Q: The target is a VOC family protein from Actinomycetes, with this sequence: MSGRGLLGWPTWVGVVVEDLGSQRRFWGQLLGEPDSDAGPDYVQFDMGDGRRFELIERSKEPEYDRVRFQVGFEVDDIHKVRDELIKRGVEPITEIVADANTPWAYFRDPEGNVFEIKQRTSSTAS

The starting binder is a nanobody, numbered sequentially along its chain: QVQLQESGGGLVQPGGSLRLSCAASGSARRINFAGWYRQAPGKQRELVAAINHYGDTYYADSVKGRFTISRDNAKNTVYLQMNSLKPEDTAVYYCTALLLFSINDYWGQGTQVTVSS

In silico complex, binder last:
Amino acid sequence: MSGRGLLGWPTWVGVVVEDLGSQRRFWGQLLGEPDSDAGPDYVQFDMGDGRRFELIERSKEPEYDRVRFQVGFEVDDIHKVRDELIKRGVEPITEIVADANTPWAYFRDPEGNVFEIKQRTSSTAS
Amino acid sequence: QVQLQESGGGLVQPGGSLRLSCAASGSARRINFAGWYRQAPGKQRELVAAINHYGDTYYADSVKGRFTISRDNAKNTVYLQMNSLKPEDTAVYYCTALLLFSINDYWGQGTQVTVSS
């Protein structure tokens, strides 16, 4: 991890799609069966090692007009990363919600895009 | 227009129970994460419980073992079951949520919980 920035490789990436049914079939053939927790507009693929690839059907609501994707980044020390992000002027949406498994927090980038930081404390728990 | 509607607050005797609900309306999107904060007069607002769409939960030490957060995706609603209530749990309880792929966090108006003899 030496020489890398504050954020690790994404623990999940979610992509907005126009037609969830066809996209679920396309990605399902490449990634395997998605998780059974999918709602009518949302699909998750387990990529192993606690990582996920996600699809969400595009919403017509104005709030979502510019949303194309979201990411959750893995971090080594969520308290240090949150403090540094705030110091650099990155807008926090949530406080750190710590638990035994997966502390997390959400932030907004300078253009208003939402991203998550997530500290993994267990590599295989699910 | 997304709105969070809290309900279930009220007056209860010490040792009693209440169940708070927080329903998201105005969007078809599921709740990604939700939390309950509380604020007593003269105190800072504190996070009491939180849940994400994976089902991971958080509880403040002062409520562990007494409060349970849960969600019903079909109703787009988050619940806080509060058992063994104490006078120090008296506060206004606020629901907050971020919907899936939303760029806005939302807050409810608050519901009063009063624990008194």

A: All structures and binding effects discussed here are computed predictions rather than measurements.

Q: The binder's Arg29 rests against the target's Ile56 and Tyr64 and hydrogen-bonds to the backbone of Glu57. Would you expect Arg29Leu to destabilise the complex?

A: Yes, the complex is likely much less stable, and the candidate cannot be placed reliably on the target. Leucine is shorter and has no side-chain hydrogen-bond donor, which may explain the loss.

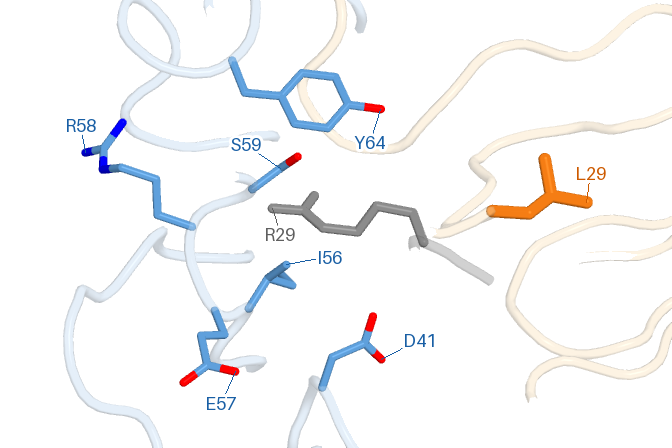
Arg29Leu, with the old side chain gray, the new one orange and target residues, including Ile56, Glu57 and Tyr64, blue. Here and below, any dashes link polar atoms that lie close in one sampled model; the discussion ignores those that don't recur across predictions.

Q: The binder's Asp105 touches target Ile93 and forms a salt bridge with Arg108, while binder Tyr106 hydrogen-bonds to target Glu63. What happens to binding with Asp105Ser and Tyr106Arg?

A: Predicted binding decreases, with no dependable arrangement to inspect. Serine cannot keep the salt bridge, but either replacement could be responsible.

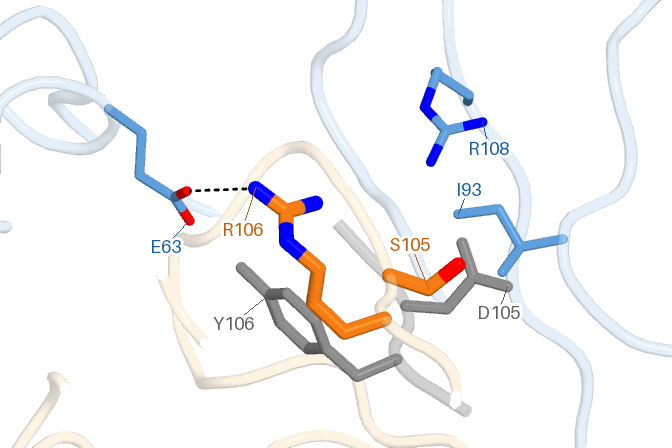
Asp105Ser and Tyr106Arg beside the target's Glu63, Ile93 and Arg108.

Q: The binder's Asn104 lies against target Glu63. Does Asn104Ser give better affinity than the starting design has?

A: No, predicted affinity is poorer. The binder's placement is uncertain, so it is only an inference that the shorter serine loses that contact.

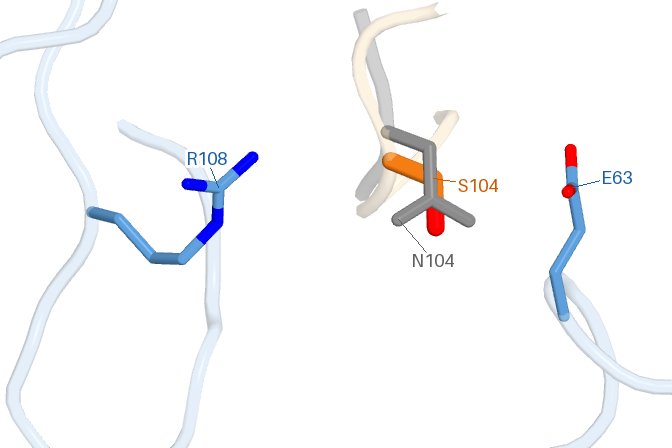
Asn104Ser near the target's Glu63 and Arg108.

Q: Besides Arg29's contacts, binder Asn32 hydrogen-bonds to target Tyr106, and binder Phe33 touches target Thr94 and Tyr106. Would Arg29Asn, Asn32His and Phe33Tyr together destabilise the complex?

A: Yes, a large destabilisation is predicted, and no clear binding geometry emerges. Losing Arg29 is a plausible cause, given the result with leucine, but the three effects cannot be separated. The starting design stays.

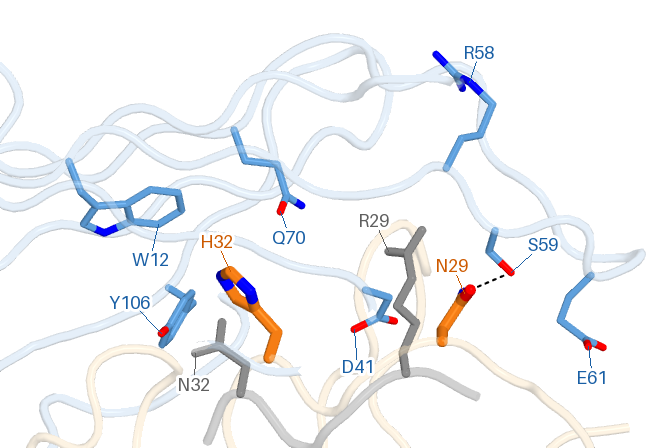
Arg29Asn and Asn32His with target residues including Asp41, Glu61 and Tyr106.

Q: Suppose only Phe33Met is introduced, at that contact with the target's Thr94 and Tyr106. What happens to binding?

A: Binding is predicted to increase, making this the best design so far. Methionine keeps both contacts and adds target Trp104, while binder Leu100 gains target Ile56. A flexible chain may fit between these aromatic residues more easily than a rigid ring does.

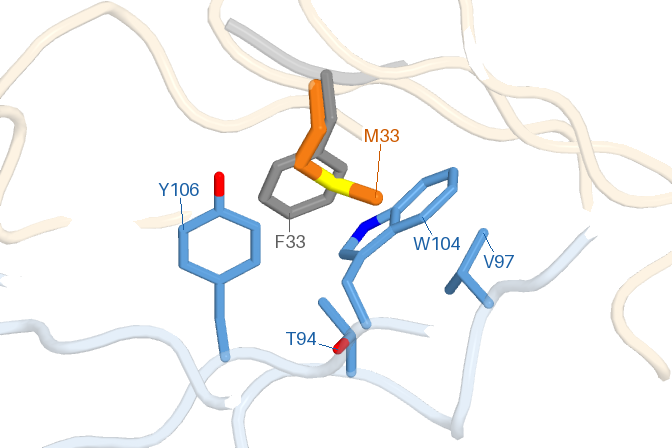
Phe33Met among the target's Thr94, Val97, Trp104 and Tyr106.

Q: In CDR3, the third binding loop, Phe101 sits among the target's Gly14, Val16, Ile56, Val67, Phe69 and Gln70. Does Phe101Tyr improve affinity over the best design so far?

A: Yes, modelled affinity is better, and Tyr101 is carried forward. The ring keeps most of its packing and gains a hydrogen bond to target Glu54, although binder His53 loses one to target Tyr42. Tyrosine probably suits this largely nonpolar pocket because its hydroxyl finds an acidic partner there.

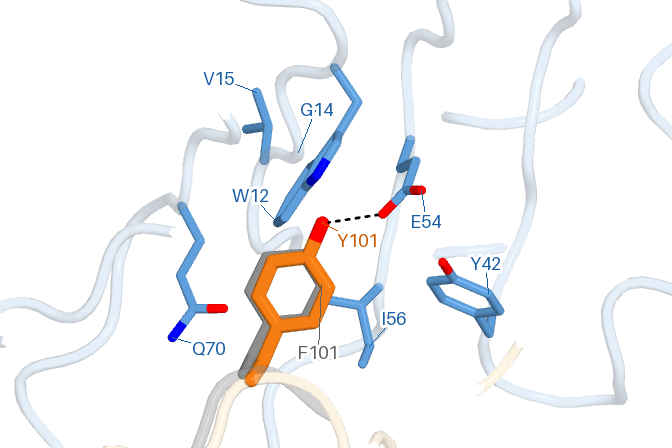
Phe101Tyr with target residues including Gly14, Glu54, Ile56 and Gln70.

Q: Binder Asn32 bonds to target Tyr106, and binder Met33 touches target Thr94, Trp104 and Tyr106. Would you expect Asn32Leu with Met33Phe to destabilise the complex?

A: Yes, it is likely destabilised, so the pair is dropped. Leu32 meets target Trp12 and Tyr106 without the hydrogen bond, while Phe33 keeps methionine's partners. The binder's Ser27 and Ala28 lose their bonds to target Glu61, and new contacts, including a salt bridge from binder Asp56 to target Lys118, apparently fail to compensate.

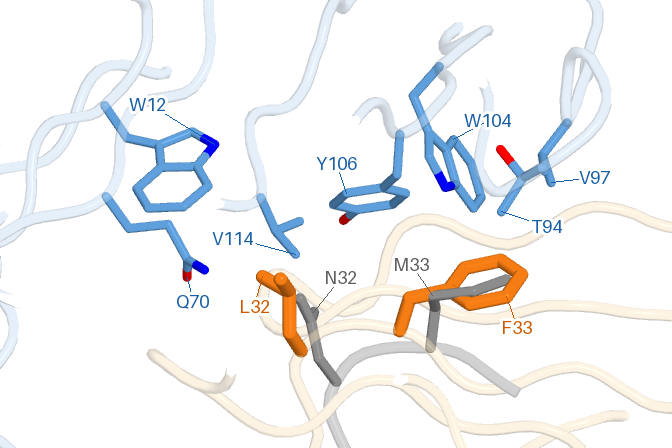
Met33Phe and Asn32Leu near the target's Trp12, Thr94, Trp104 and Tyr106.

Q: What happens to binding with Asn32Leu alone, replacing that hydrogen-bond partner of target Tyr106 while Met33 stays?

A: Predicted binding falls sharply. Leucine still touches target Tyr106, but binder Ala28 and Ser102 lose hydrogen bonds to target Glu61 and Glu63, respectively. In this setting, packing seems a poor exchange for the polar contacts. The smaller loss alongside Phe33 suggests that neighbouring residues matter.

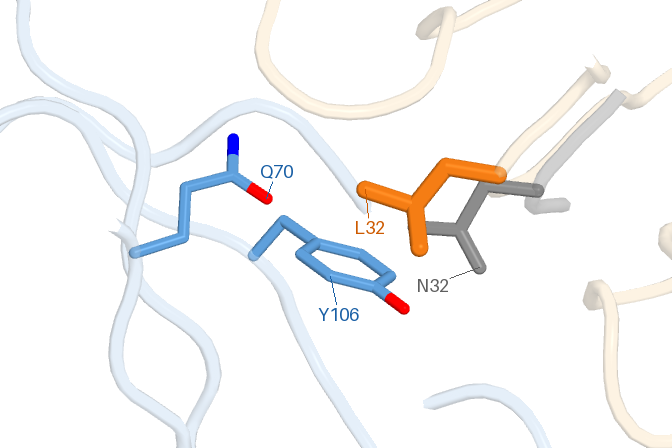
Asn32Leu beside the target's Gln70 and Tyr106.

Q: Binder Tyr54 contacts target Gln44 and Arg52, binder Tyr101 bonds to target Glu54, and binder Ile103 contacts target Arg108 and Val114. Do Tyr54Pro, Tyr101Phe and Ile103Val give better affinity?

A: No, computed affinity is far poorer. Pro54 meets target Trp12 and Arg52, Val103 trades target Val114 for Gly112, and Phe101 fills the pocket without bonding to Glu54. Removing the hydroxyl probably contributes, though the other replacements may add to the loss.

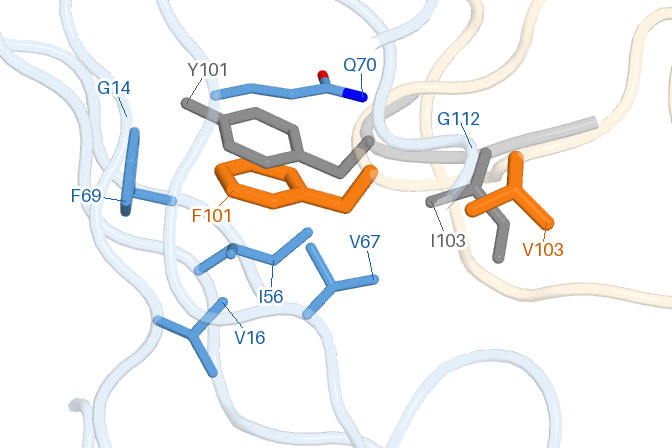
Tyr101Phe and Ile103Val with target residues including Ile56, Gln70 and Gly112.

Q: Binder Met33 lies against target Thr94, Trp104 and Tyr106, binder Thr57 grazes target Ala100, and binder Asp105 contacts target Ile93 and Arg108. Would Met33Ser, Thr57Ser and Asp105Glu destabilise the complex?

A: No, it is likely stabilised, and all three are kept. Ser33 hydrogen-bonds to target Trp104, Ser57 has no consistent partner, and Glu105 gives up the Arg108 salt bridge to touch target Thr94 and bond to the backbone of Glu95. Binder Arg45 also gains a salt bridge to that glutamate. These polar contacts may explain the gain, but no single replacement can take the credit.

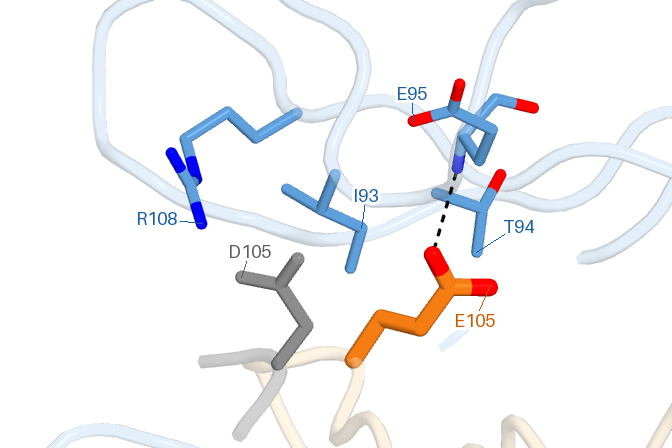
Asp105Glu beside the target's Ile93, Thr94, Glu95 and Arg108.

Q: Binder Asn32 still bonds to target Tyr106, and binder Glu105 now meets target Thr94 and Glu95. What happens to binding with Asn32Leu and Glu105Gln?

A: Binding is expected to increase, and this becomes the best design so far. Leu32 nestles against target Trp12 and Tyr106, and Gln105 against target Ile93. The binder shifts, exchanging its first loop's hydrogen bonds to target Glu61 for backbone bonds to target Tyr64. Leucine is unfavourable in the earlier candidates, so its fit here may depend on the smaller Ser33, on Gln105 or on the shift.

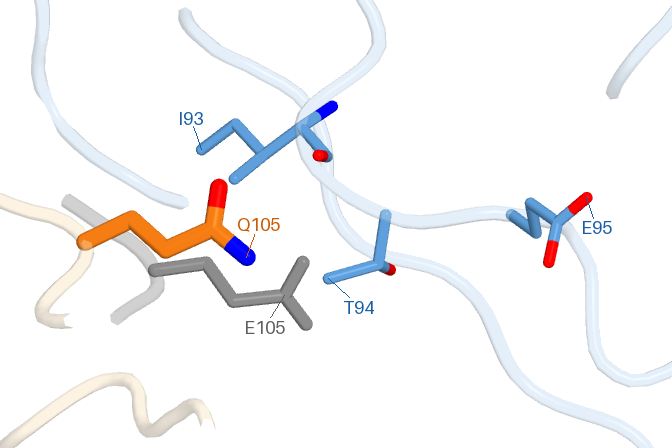
Glu105Gln near the target's Ile93, Thr94 and Glu95.

Q: The binder's Ser57 only brushes target Ala100 and Trp104. Does Ser57Ala improve affinity?

A: No, predicted affinity is about equal, so serine stays. Alanine also makes only glancing contacts, now including target Asn101, which suggests that the hydroxyl contributes little.

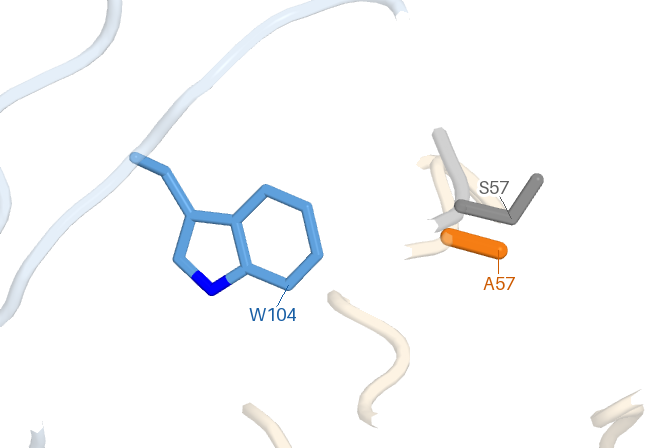
Ser57Ala beside the target's Trp104.

Q: Binder His53 leans on target Trp12 and hydrogen-bonds to it, Arg52 and Glu116. Would you expect His53Leu to destabilise the complex?

A: Yes, it is likely destabilised by a wide margin. Leucine touches target Tyr42 instead, binder Leu32 loses target Trp12, and the first loop's bonds return from target Tyr64 to Glu61. Histidine can both donate and accept hydrogen bonds, so it probably holds a network that leucine cannot.

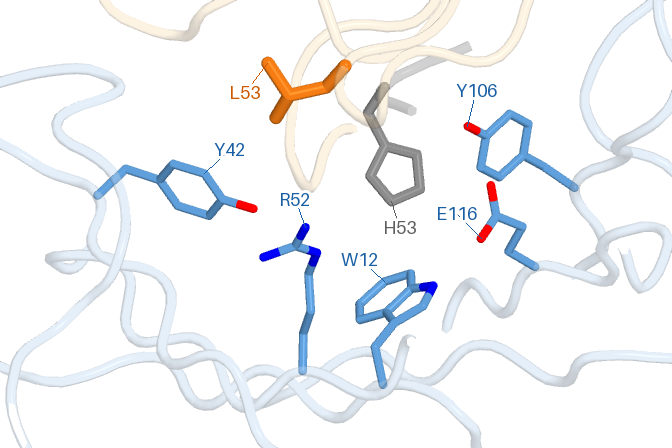
His53Leu among target residues including Trp12, Tyr42, Arg52 and Glu116.

Q: The binder's Ser102 sits against target Tyr64. If Ser102Asn is introduced, what happens to binding?

A: Modelled binding drops steeply. Asn102 makes a backbone hydrogen bond to target Arg108, but the binder moves. Its Arg29 loses target Ile56, its Leu100 loses target Tyr42, and its Arg30 approaches the like-charged target Arg52. There may be too little room for the larger side chain.

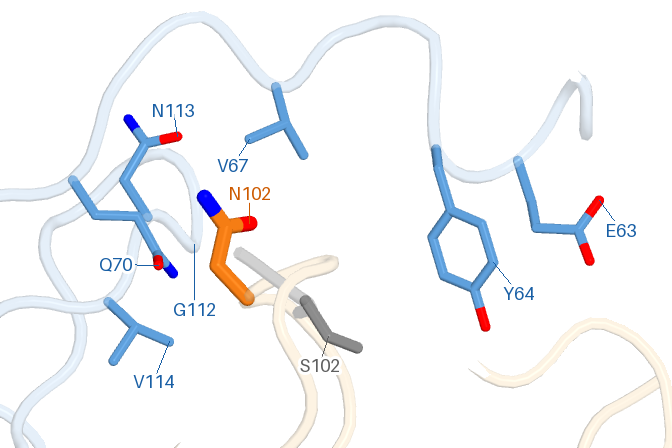
Ser102Asn with target residues including Glu63, Tyr64 and Gln70.

Q: Binder Asp56 touches target Thr102 and Trp104. Does Asp56Glu give better affinity than the best design so far?

A: No, expected affinity is much the same, and Asp56 remains. The longer glutamate swaps those contacts for a salt bridge with target Lys118, and binder Arg30 gains target Tyr42. The gains and losses may simply cancel.

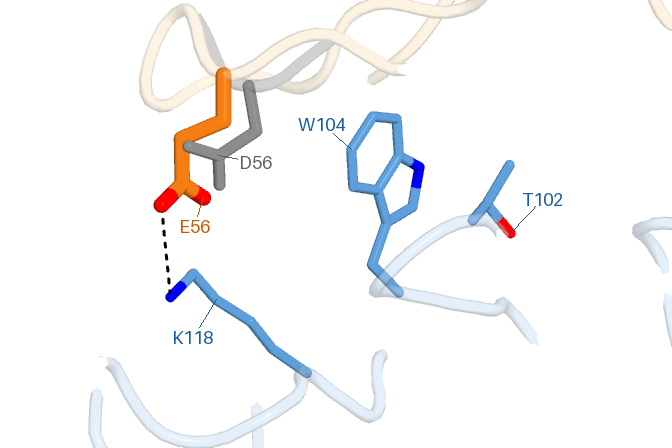
Asp56Glu near the target's Thr102, Trp104 and Lys118.

Q: The binder's Leu98 is tucked against target Ile93 and Tyr106. Would Leu98His destabilise the complex?

A: Yes, the predicted loss of stability is large, and the new contacts cannot be assigned with confidence. A polar ring is probably a poor match for this hydrophobic patch.

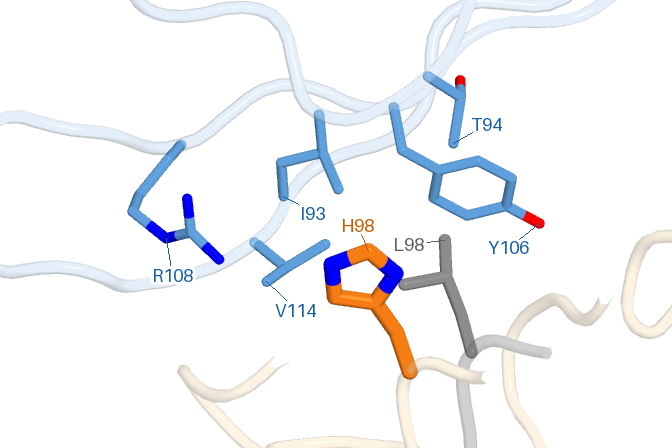
Leu98His with target residues including Ile93, Tyr106 and Arg108.

Q: Binder Ser33 hydrogen-bonds to target Trp104 and touches target Tyr106. What happens to binding with Ser33Pro?

A: Predicted binding decreases greatly. Proline contacts target Val97 and Tyr106 but lacks the hydrogen bond, and the binder shifts, with Arg29 losing target Ile56 and Glu57. Methionine and phenylalanine are tolerated earlier without that bond, so proline's constraint on the backbone may also matter.

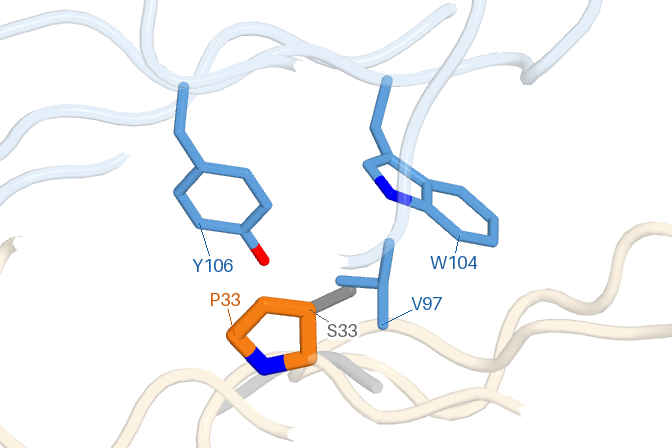
Ser33Pro beside the target's Val97, Trp104 and Tyr106.

Q: Which design is best overall?

A: It carries Asn32Leu, Phe33Ser, Thr57Ser, Phe101Tyr and Asp105Gln, and is predicted to bind far better than the start, with a confidently modelled interface. Its sequence is: QVQLQESGGGLVQPGGSLRLSCAASGSARRILSAGWYRQAPGKQRELVAAINHYGDSYYADSVKGRFTISRDNAKNTVYLQMNSLKPEDTAVYYCTALLLYSINQYWGQGTQVTVSS

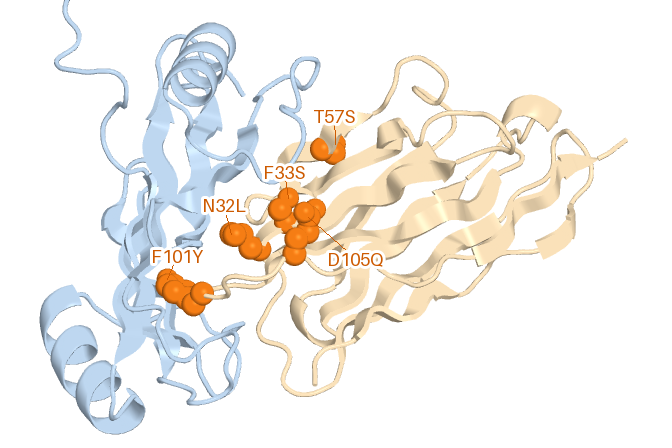
The final complex, with the target pale blue, the binder pale orange and side chains that differ from the start as orange spheres.

Q: What does this target want from a binder?

A: In the binder's third loop, the predictions favour tyrosine at 101, with its ring in the pocket around target Ile56, Val67 and Phe69 and its hydroxyl reaching Glu54. They also favour a hydrophobic leucine at 98, against target Ile93 and Tyr106, and a small serine at 102, beside target Tyr64.

In the other loops, they favour side chains that both pack and hydrogen-bond: Arg29 along target Ile56, Glu57 and Tyr64, and His53 among target Trp12, Arg52 and Glu116. The binder's Leu32, Ser33 and Gln105 are supported only in combination, while its positions 56 and 57 tolerate the conservative replacements tried.

The predictions argue against leucine at binder positions 29 or 53, proline at 33, histidine at 98, asparagine at 102 and serine at 104, and against introducing Leu32 alone beside Met33.